Client: The target is ClpS, the adapter protein of the ATP-dependent Clp protease, from Pseudomonadota: MSTSSQNDLLLAPSAQKSDVAQPDLFEVVLHNDDYTTMDFVIEVICRFFYQTAEVAEKLMLKVHFEGSAVVGIFPRDIAETKARQVIAYAREKGHPLMCSIRPQ

My starting nanobody is: QVQLVESGGGLVRTGGSLRLSCAASGSDLSRSFRKWYRQAPGLQREWIATILSSGSVDYASSVEGRFTGSRENEETVYLYLNNLEPEDTAVYYCEVILLSTNDRYWGQGTQVTVSS

Folding the sequences together gives this model.
């Protein structure tokens, strides 16, 4: 079965709508490794995700003992920027800390 | 290096209370957290509570409401055991974890025995 839709432009333009789209949200995830110190993970969480020291410590424990933790939720562009900033900061300080994003 | 001693265990009747102590000495204790575990003979070690460097405490569901952890200072934390039952009989261990190095240290444990 082959059906190919041609890219014909429709003559009836769709009604103009303001795209008040809710941004797709992405989770920012920190991942455990054998070398990054717990202090550094706490610092990263406070510095880049604006958590209190107490919350950051709890999230760090989740990273360390459960393998990973969600540390923030943002629109895609912000989540991407946060992840890149964390990785760059970690490498600058000599840590292999990994940070990724995923759809919520 | 960190050295630590658990103490405060003993023999108590069902319904009794004890205060366990975890006293640590060594460097870098200001940035440490403590975990309490227990181990009954022939069973796996069971996590009981985590006392954060801030003093906040998380508990295992099996002891929540009966046990209370607290941090007195950088060197010493306590675990208050209330409404003890025979099933609480175990050696109780404290673990010190240094945030700056991820180093972990255990004590020798303190025996808690709850009689009917």
């Amino acid at each position: 079965m082959s059906t190919s839709s041609q890219n014909d432009l429709l003559l009836a333009p769709s009604a103009q709508k303001s795209d008040v789209a809710q941004p797709d949200l992405f989770e920012v995830v920190l991942h455990n490794d054998d070398y990054t110190t717990m202090d550094f993970v706490i610092e990263v969480i406070c510095r880049f995700f604006y958590q209190t020291a107490e919350v950051a410590e709890k999230l760090m424990l989740k990273v360390h003992f459960e393998g990973s933790a969600v540390v923030g939720i943002f629109p895609r562009d912000i989540a991407e920027t946060k992840a890149r900033q964390v990785i760059a900061y970690a490498r600058e300080k000599g840590h292999p800390l990994m940070c990724s994003i995923r759809p919520q | 290096q960190v050295q630590l001693v658990e103490s405060g265990g003993g023999l108590v009747r069902t319904g009794g209370s004890l205060r366990l102590s975890c006293a640590a000495s060594g460097s870098d204790l200001s940035r440490s957290f403590r975990k309490w575990y227990r181990q009954a003979p022939g069973l796996q070690r069971e996590w009981i509570a985590t006392i954060l460097s801030s003093g906040s405490v998380d508990y295992a569901s099996s002891v929540e409401g009966r046990f209370t952890g607290s941090r007195e200072n950088e060197e010493t934390v306590y675990l208050y055991l209330n409404n003890l039952e025979p099933e609480d009989t175990a050696v109780y261990y404290c673990e010190v974890i240094l945030l700056s190095t991820n180093d972990r240290y255990w004590g020798q444990g303190t025996q808690v025995t709850v009689s009917s």

Where does it sit?

Consultant: On a mostly helical patch of ClpS. Target M38, I42, M60, L61 and F65 offer nonpolar surface, D39, E54, E57 and K58 carry charge, and T36 and T37 lie in a loop. The nanobody's CDR2 faces E54, E57 and K58, while CDR1 and CDR3 gather around M38 and D39. Numbering is sequential along each chain, with no antibody scheme. All structures and binding changes here are computational predictions, not measurements.

Client: What does S54N do? Binder S54, in CDR2, only grazes target E54 and E57.

Consultant: It is expected to hurt. Asparagine stays just as marginal to both glutamates, so the contacts don't explain the drop.

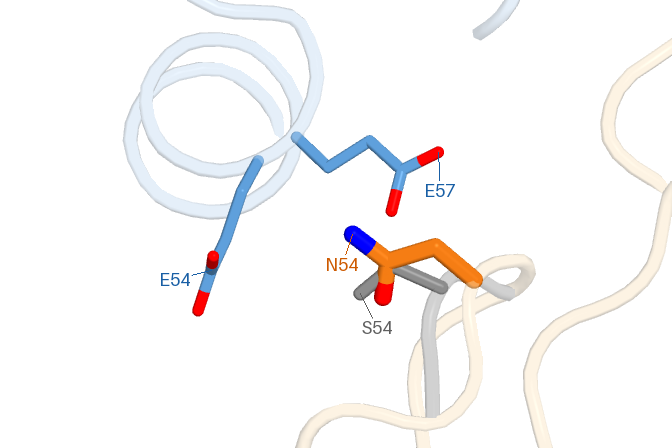
S54N near target E54 and E57, with the old side chain gray, the new one orange and target residues blue. Throughout, dashed lines are the polar contacts of just the one model drawn; a bond that most other predictions lack is treated as absent in the text.

Client: And L52I? Binder L52, also in CDR2, lies against target E57 and K58.

Consultant: No real change is predicted, so the starting design stays. Isoleucine keeps E57 but leaves K58, and binder S53 loses its hydrogen bonds to E57. Binder F33 shifts from target M38 toward E57 and M60, which may compensate.

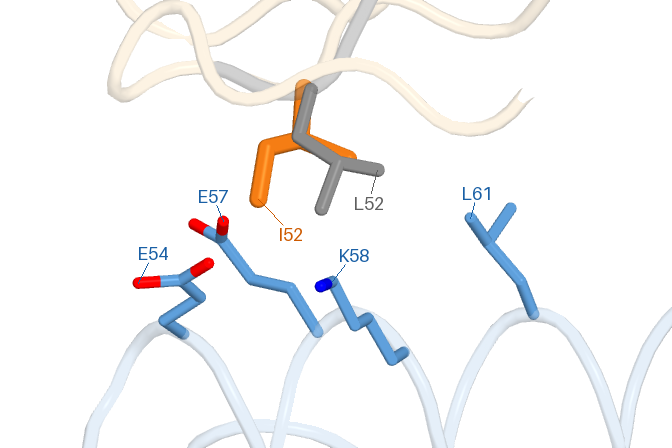
L52I with target E57, K58 and L61.

Client: In CDR3, binder N102 hydrogen-bonds to the backbone of target T36 and M38 and rests on T37 and M38. How does N102Y fare?

Consultant: It underperforms badly in silico, with no reliable docking arrangement. A small amide suits exposed backbone, and a bulky ring probably cannot take its place.

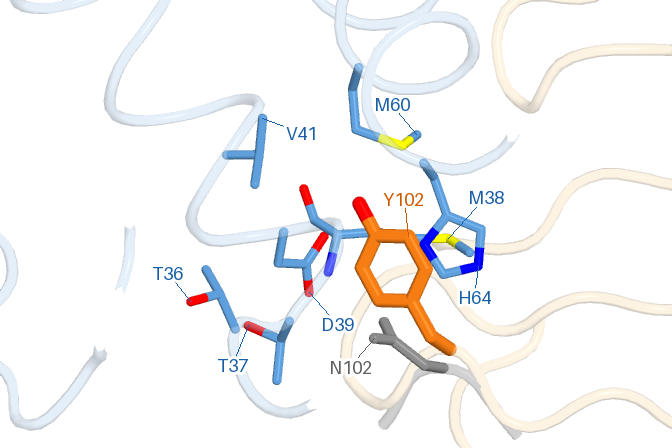
N102Y laid onto the earlier design's pose, near target T36, T37 and M38.

Client: What about S56R in CDR2? The serine touches target E54 and hydrogen-bonds to it.

Consultant: That is expected to hurt severely, and the complex cannot be placed with confidence. Arginine could pair with glutamate in principle, but it may be too long here, and target K58 is a like charge nearby.

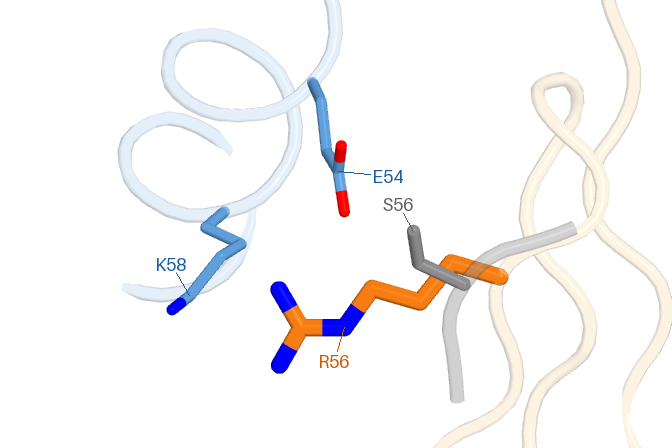
S56R with target E54 and K58.

Client: Suppose binder S54, with its faint touch on target E54 and E57, gets S54V.

Consultant: This variant outperforms the start in silico and becomes the best design so far. Valine settles against E54, while binder K35 reaches target F65 and binder L99 reaches I42. A compact nonpolar group seems to suit the glutamate's carbon stem better than serine or asparagine does.

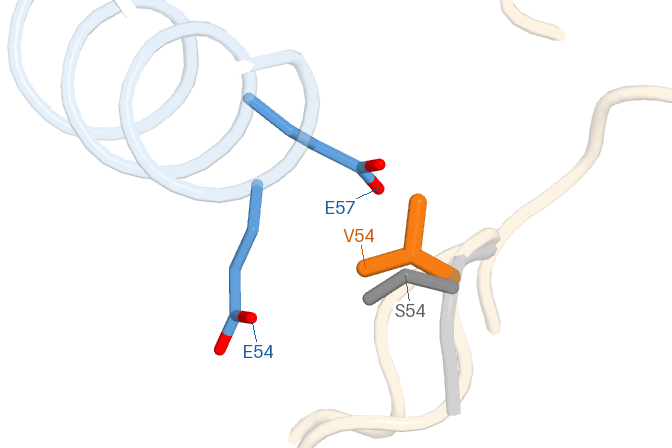
S54V with target E54 and E57.

Client: In that design, CDR1's F33 contacts target M38, L61 and F65. What comes of F33H?

Consultant: It is expected to hurt. Histidine keeps only L61, and the new contacts of binder K35 and L99 disappear. A polar ring is probably a poor partner for this greasy surface.

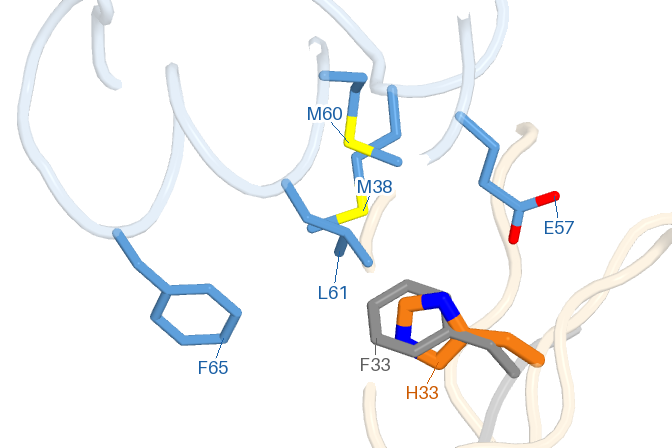
F33H with target M38, L61 and F65.

Client: And F33L, replacing the same ring on target M38, L61 and F65?

Consultant: Leucine is expected to help, and it joins V54 in the best design so far. It also keeps only L61 and gives up the same K35 and L99 contacts, so contacts alone cannot separate it from histidine. My inference is that a smaller, wholly nonpolar side chain fits L61 more comfortably.

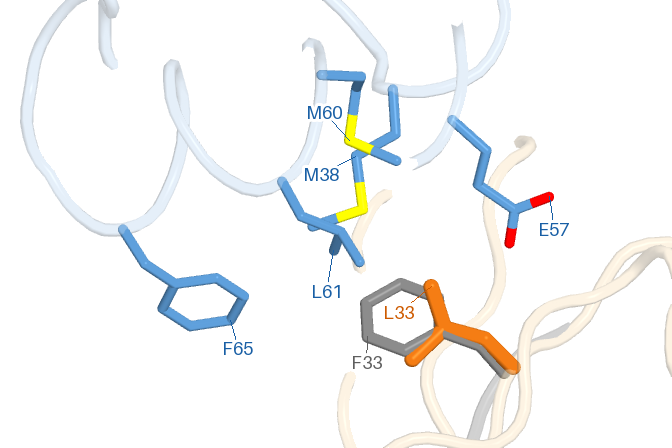
F33L with target M38, L61 and F65.

Client: Binder D58, in CDR2, forms a salt bridge with target K58. What happens with D58L?

Consultant: It comes out about level in silico and is not kept. Leucine lies along the lysine, and binder L33 picks up target E57. Nonpolar contact may roughly repay the lost charge pair.

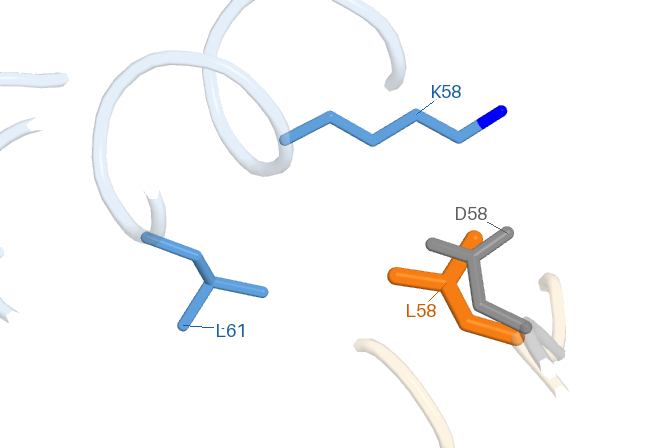
D58L with target K58 and L61.

Client: How about L99Y in CDR3? Binder L99 touches target M38 and makes backbone-to-backbone hydrogen bonds with M38 and D39.

Consultant: It is expected to make little difference, so L99 stays. Tyrosine preserves the backbone bonds, extends over D39, I42, E57 and M60, and hydrogen-bonds to E57. Binder L52 also reaches target L61, but the salt bridge from binder D58 is lost. A wider footprint need not mean stronger predicted binding.

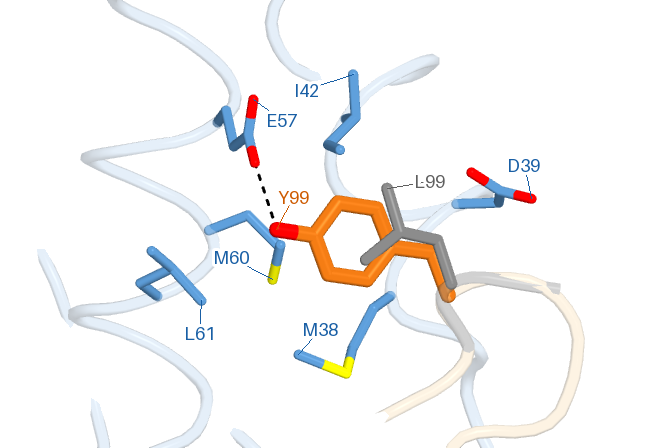
L99Y with target M38, D39, I42, E57 and M60.

Client: Consider S53R+D58S+L99S. Binder S53, in CDR2, hydrogen-bonds to target E57, partly through backbone; D58 pairs with target K58; and L99 holds M38 and D39.

Consultant: The combination underperforms in silico. R53 forms salt bridges with D39 and E57, and S99 keeps the backbone bonds and adds a hydrogen bond to D39, but S58 has no stable partner. Leaving K58 unattended or shrinking residue 99 may outweigh those gains, though no single substitution can be blamed.

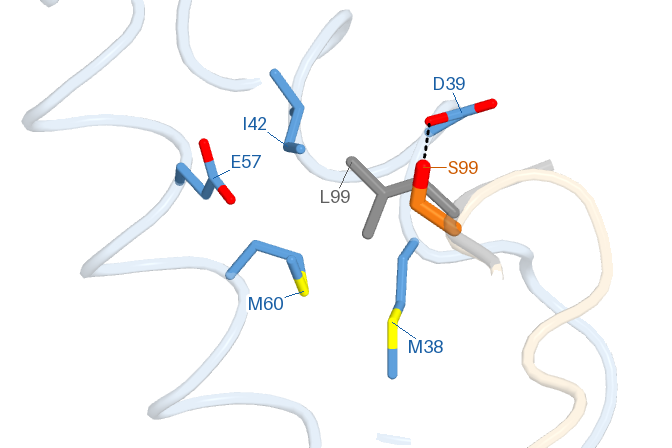
L99S with target M38, D39, I42 and E57.

Client: What of L33W+L52W+S53F? Binder L33 touches target L61, L52 touches E57 and K58, and S53 bonds to E57.

Consultant: It is expected to hurt greatly, and no trustworthy pose emerges. Three large rings close together may crowd the target helix, and phenylalanine lacks serine's hydroxyl for bonding to E57.

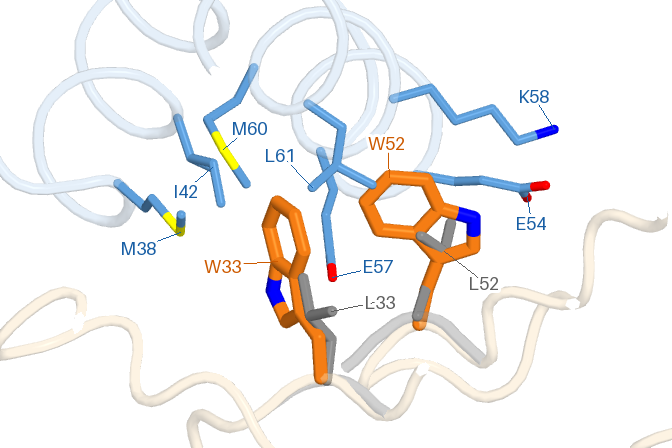
L52W and L33W laid onto the earlier design's pose, near target E57, K58, M60 and L61.

Client: And R34F+L52F+L99Y? Binder R34, in CDR1, has no lasting target contact, L52 sits on target E57 and K58, and L99 holds M38 and D39.

Consultant: This variant outperforms the best design so far in silico, and all three substitutions carry forward. F52 adds L61, Y99 again spreads across to I42, E57 and M60, and F34 stays off the target. Binder V54 gains packing and a backbone hydrogen bond with E57, while binder S56 and S100 lose their bonds to E54 and D39. L99Y alone was neutral, so the gain presumably needs at least one of the other two, but I cannot say which.

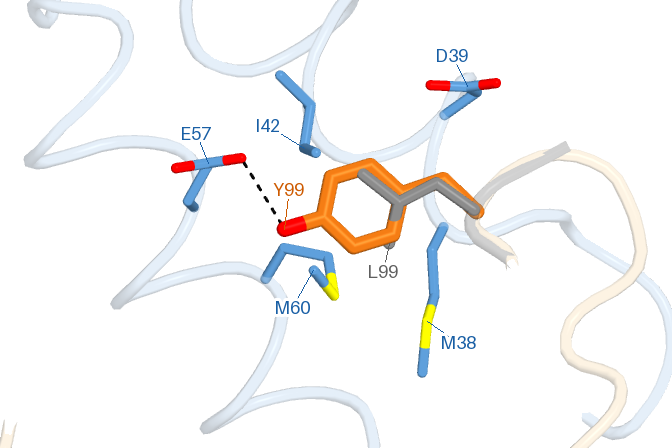
L99Y with target M38, D39, I42, E57 and M60.

Client: Binder N102 now touches target H64 as well as T37 and M38, still bonding to the T36 and M38 backbone. What does N102H do?

Consultant: A large loss is expected. Histidine keeps the packing and the M38 bond but misses T36, and binder V54 loses its backbone bond to target E57. The ring probably cannot match the amide's hydrogen-bonding geometry.

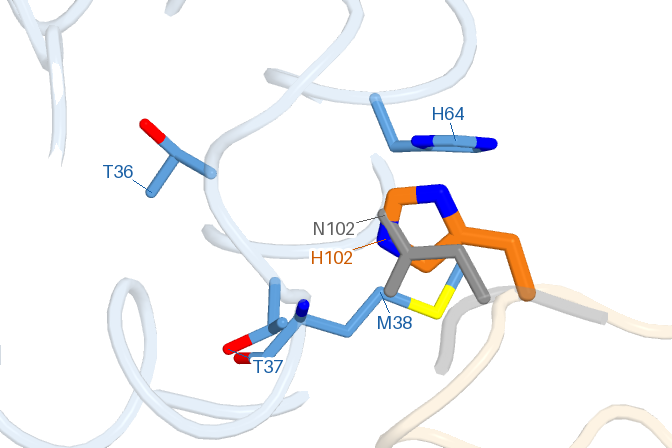
N102H with target T36, T37, M38 and H64.

Client: How does F52D+S53Y+R104S compare? Binder F52 covers target E57, K58 and L61, S53 bonds to E57, and CDR3's R104 rests on F65.

Consultant: It underperforms heavily in silico, without a dependable pose. Aspartate would put negative charge near E57 and remove the cover on L61, but the bulkier residue 53 or shorter residue 104 could also be responsible.

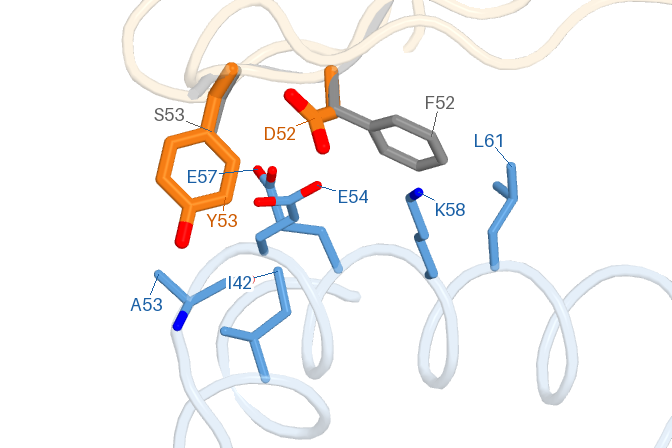
F52D and S53Y laid onto the earlier design's pose, near target E57, K58 and L61.

Client: What about N102Y on the present design, where the asparagine bonds to the target T36 and M38 backbone and touches H64?

Consultant: Again it is expected to hurt a great deal, although this time there is a pose. Tyrosine packs along T36 to M38 and on H64, keeping the T36 bond but not the M38 one. Binder V54 and R104 let go of target E57 and F65, while binder R31 and S56 gain contacts with D39 and E54. Histidine and tyrosine each keep only half of asparagine's backbone grip, which suggests the whole grip matters.

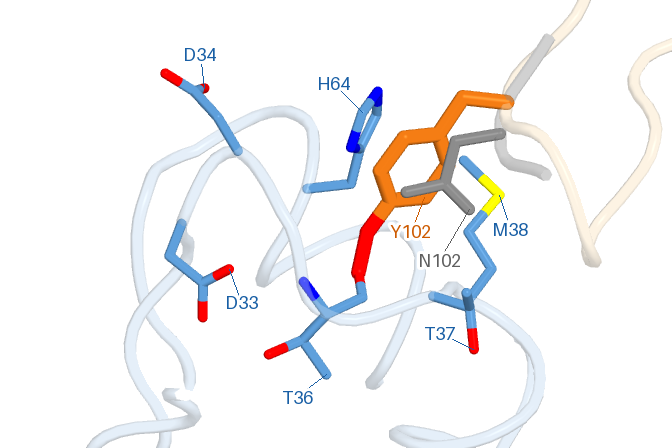
N102Y with target T36, T37, M38 and H64.

Client: And S56R here, where binder S56 touches target E54 without a hydrogen bond?

Consultant: It underperforms sharply in silico, again with no convincing placement. Since the serine had no hydrogen bond to lose, arginine's size or charge is the likelier problem.

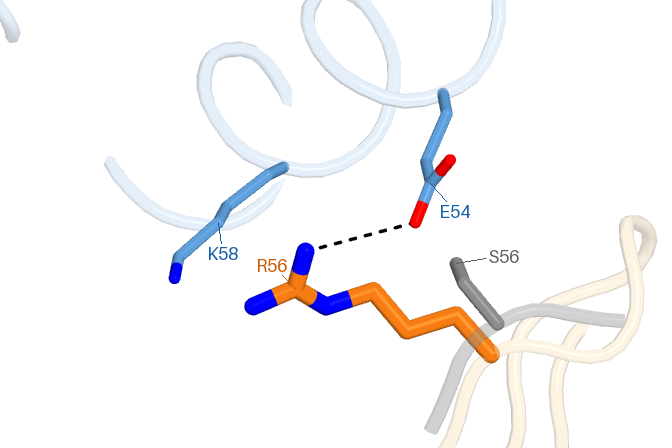
S56R with target E54 and K58.

Client: What happens with S53F+Y99P+R104K? Binder S53 bonds to target E57, Y99 pairs with the M38 and D39 backbone and reaches I42, E57 and M60, and R104 touches F65.

Consultant: This is expected to hurt badly, and the binding mode is left uncertain. Proline has no backbone NH to donate, so it could break that pairing. Every variant with a ring at 53 also fares very poorly, though always alongside other substitutions.

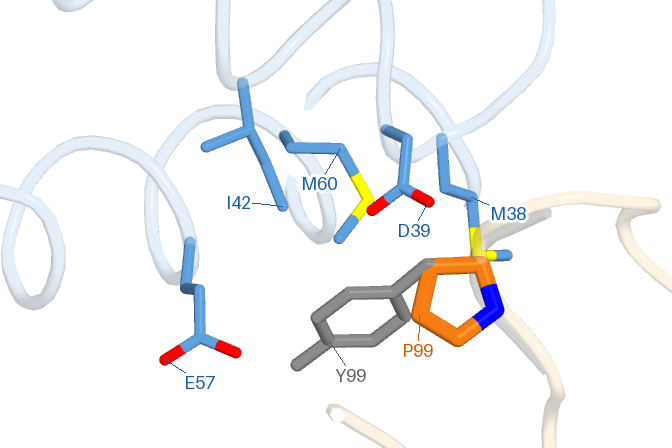
Y99P with target M38, D39, I42 and E57.

Client: Which design is best overall?

Consultant: The one carrying F33L+R34F+L52F+S54V+L99Y. It far outperforms the start in silico, and its interface is predicted with confidence.

Its sequence is: QVQLVESGGGLVRTGGSLRLSCAASGSDLSRSLFKWYRQAPGLQREWIATIFSVGSVDYASSVEGRFTGSRENEETVYLYLNNLEPEDTAVYYCEVILYSTNDRYWGQGTQVTVSS

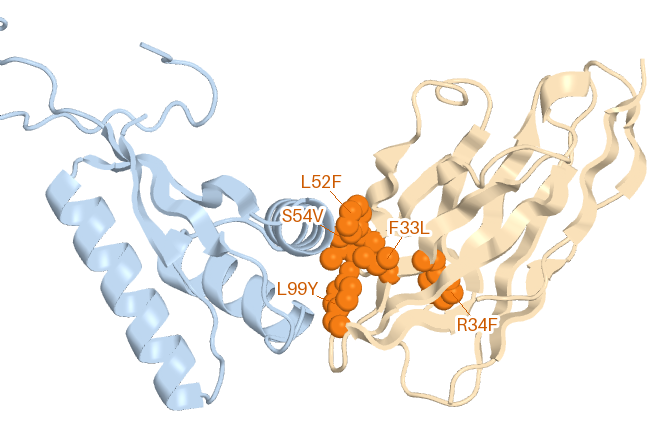
The final complex, with the target pale blue, the binder pale orange and side chains that differ from the start as orange spheres.

Client: So what does this target want from a binder?

Consultant: The predictions favor a CDR3 that grips the backbone around target T36 to D39, using asparagine at binder 102 and the main chain of 99, where leucine and tyrosine both serve. They favor modest nonpolar side chains along the helix: leucine at binder 33 on target L61, and valine at 54 on E54 and E57. Phenylalanine at 52 covers E57, K58 and L61, though its benefit is seen only in combination.

Binder S53 and S56 are best left small beside the glutamates. The best design also retains salt bridges from binder R31 to target D39 and binder D58 to target K58, although leucine does about as well at 58. Binder I97 and R104 cover the M38 and F65 side.

The predictions argue against histidine or tyrosine at 102, arginine at 56, histidine at 33 and asparagine at 54. Rings at 53, aspartate at 52, proline at 99 and tryptophans at 33 and 52 are suspect too, on the weaker evidence of combined substitutions.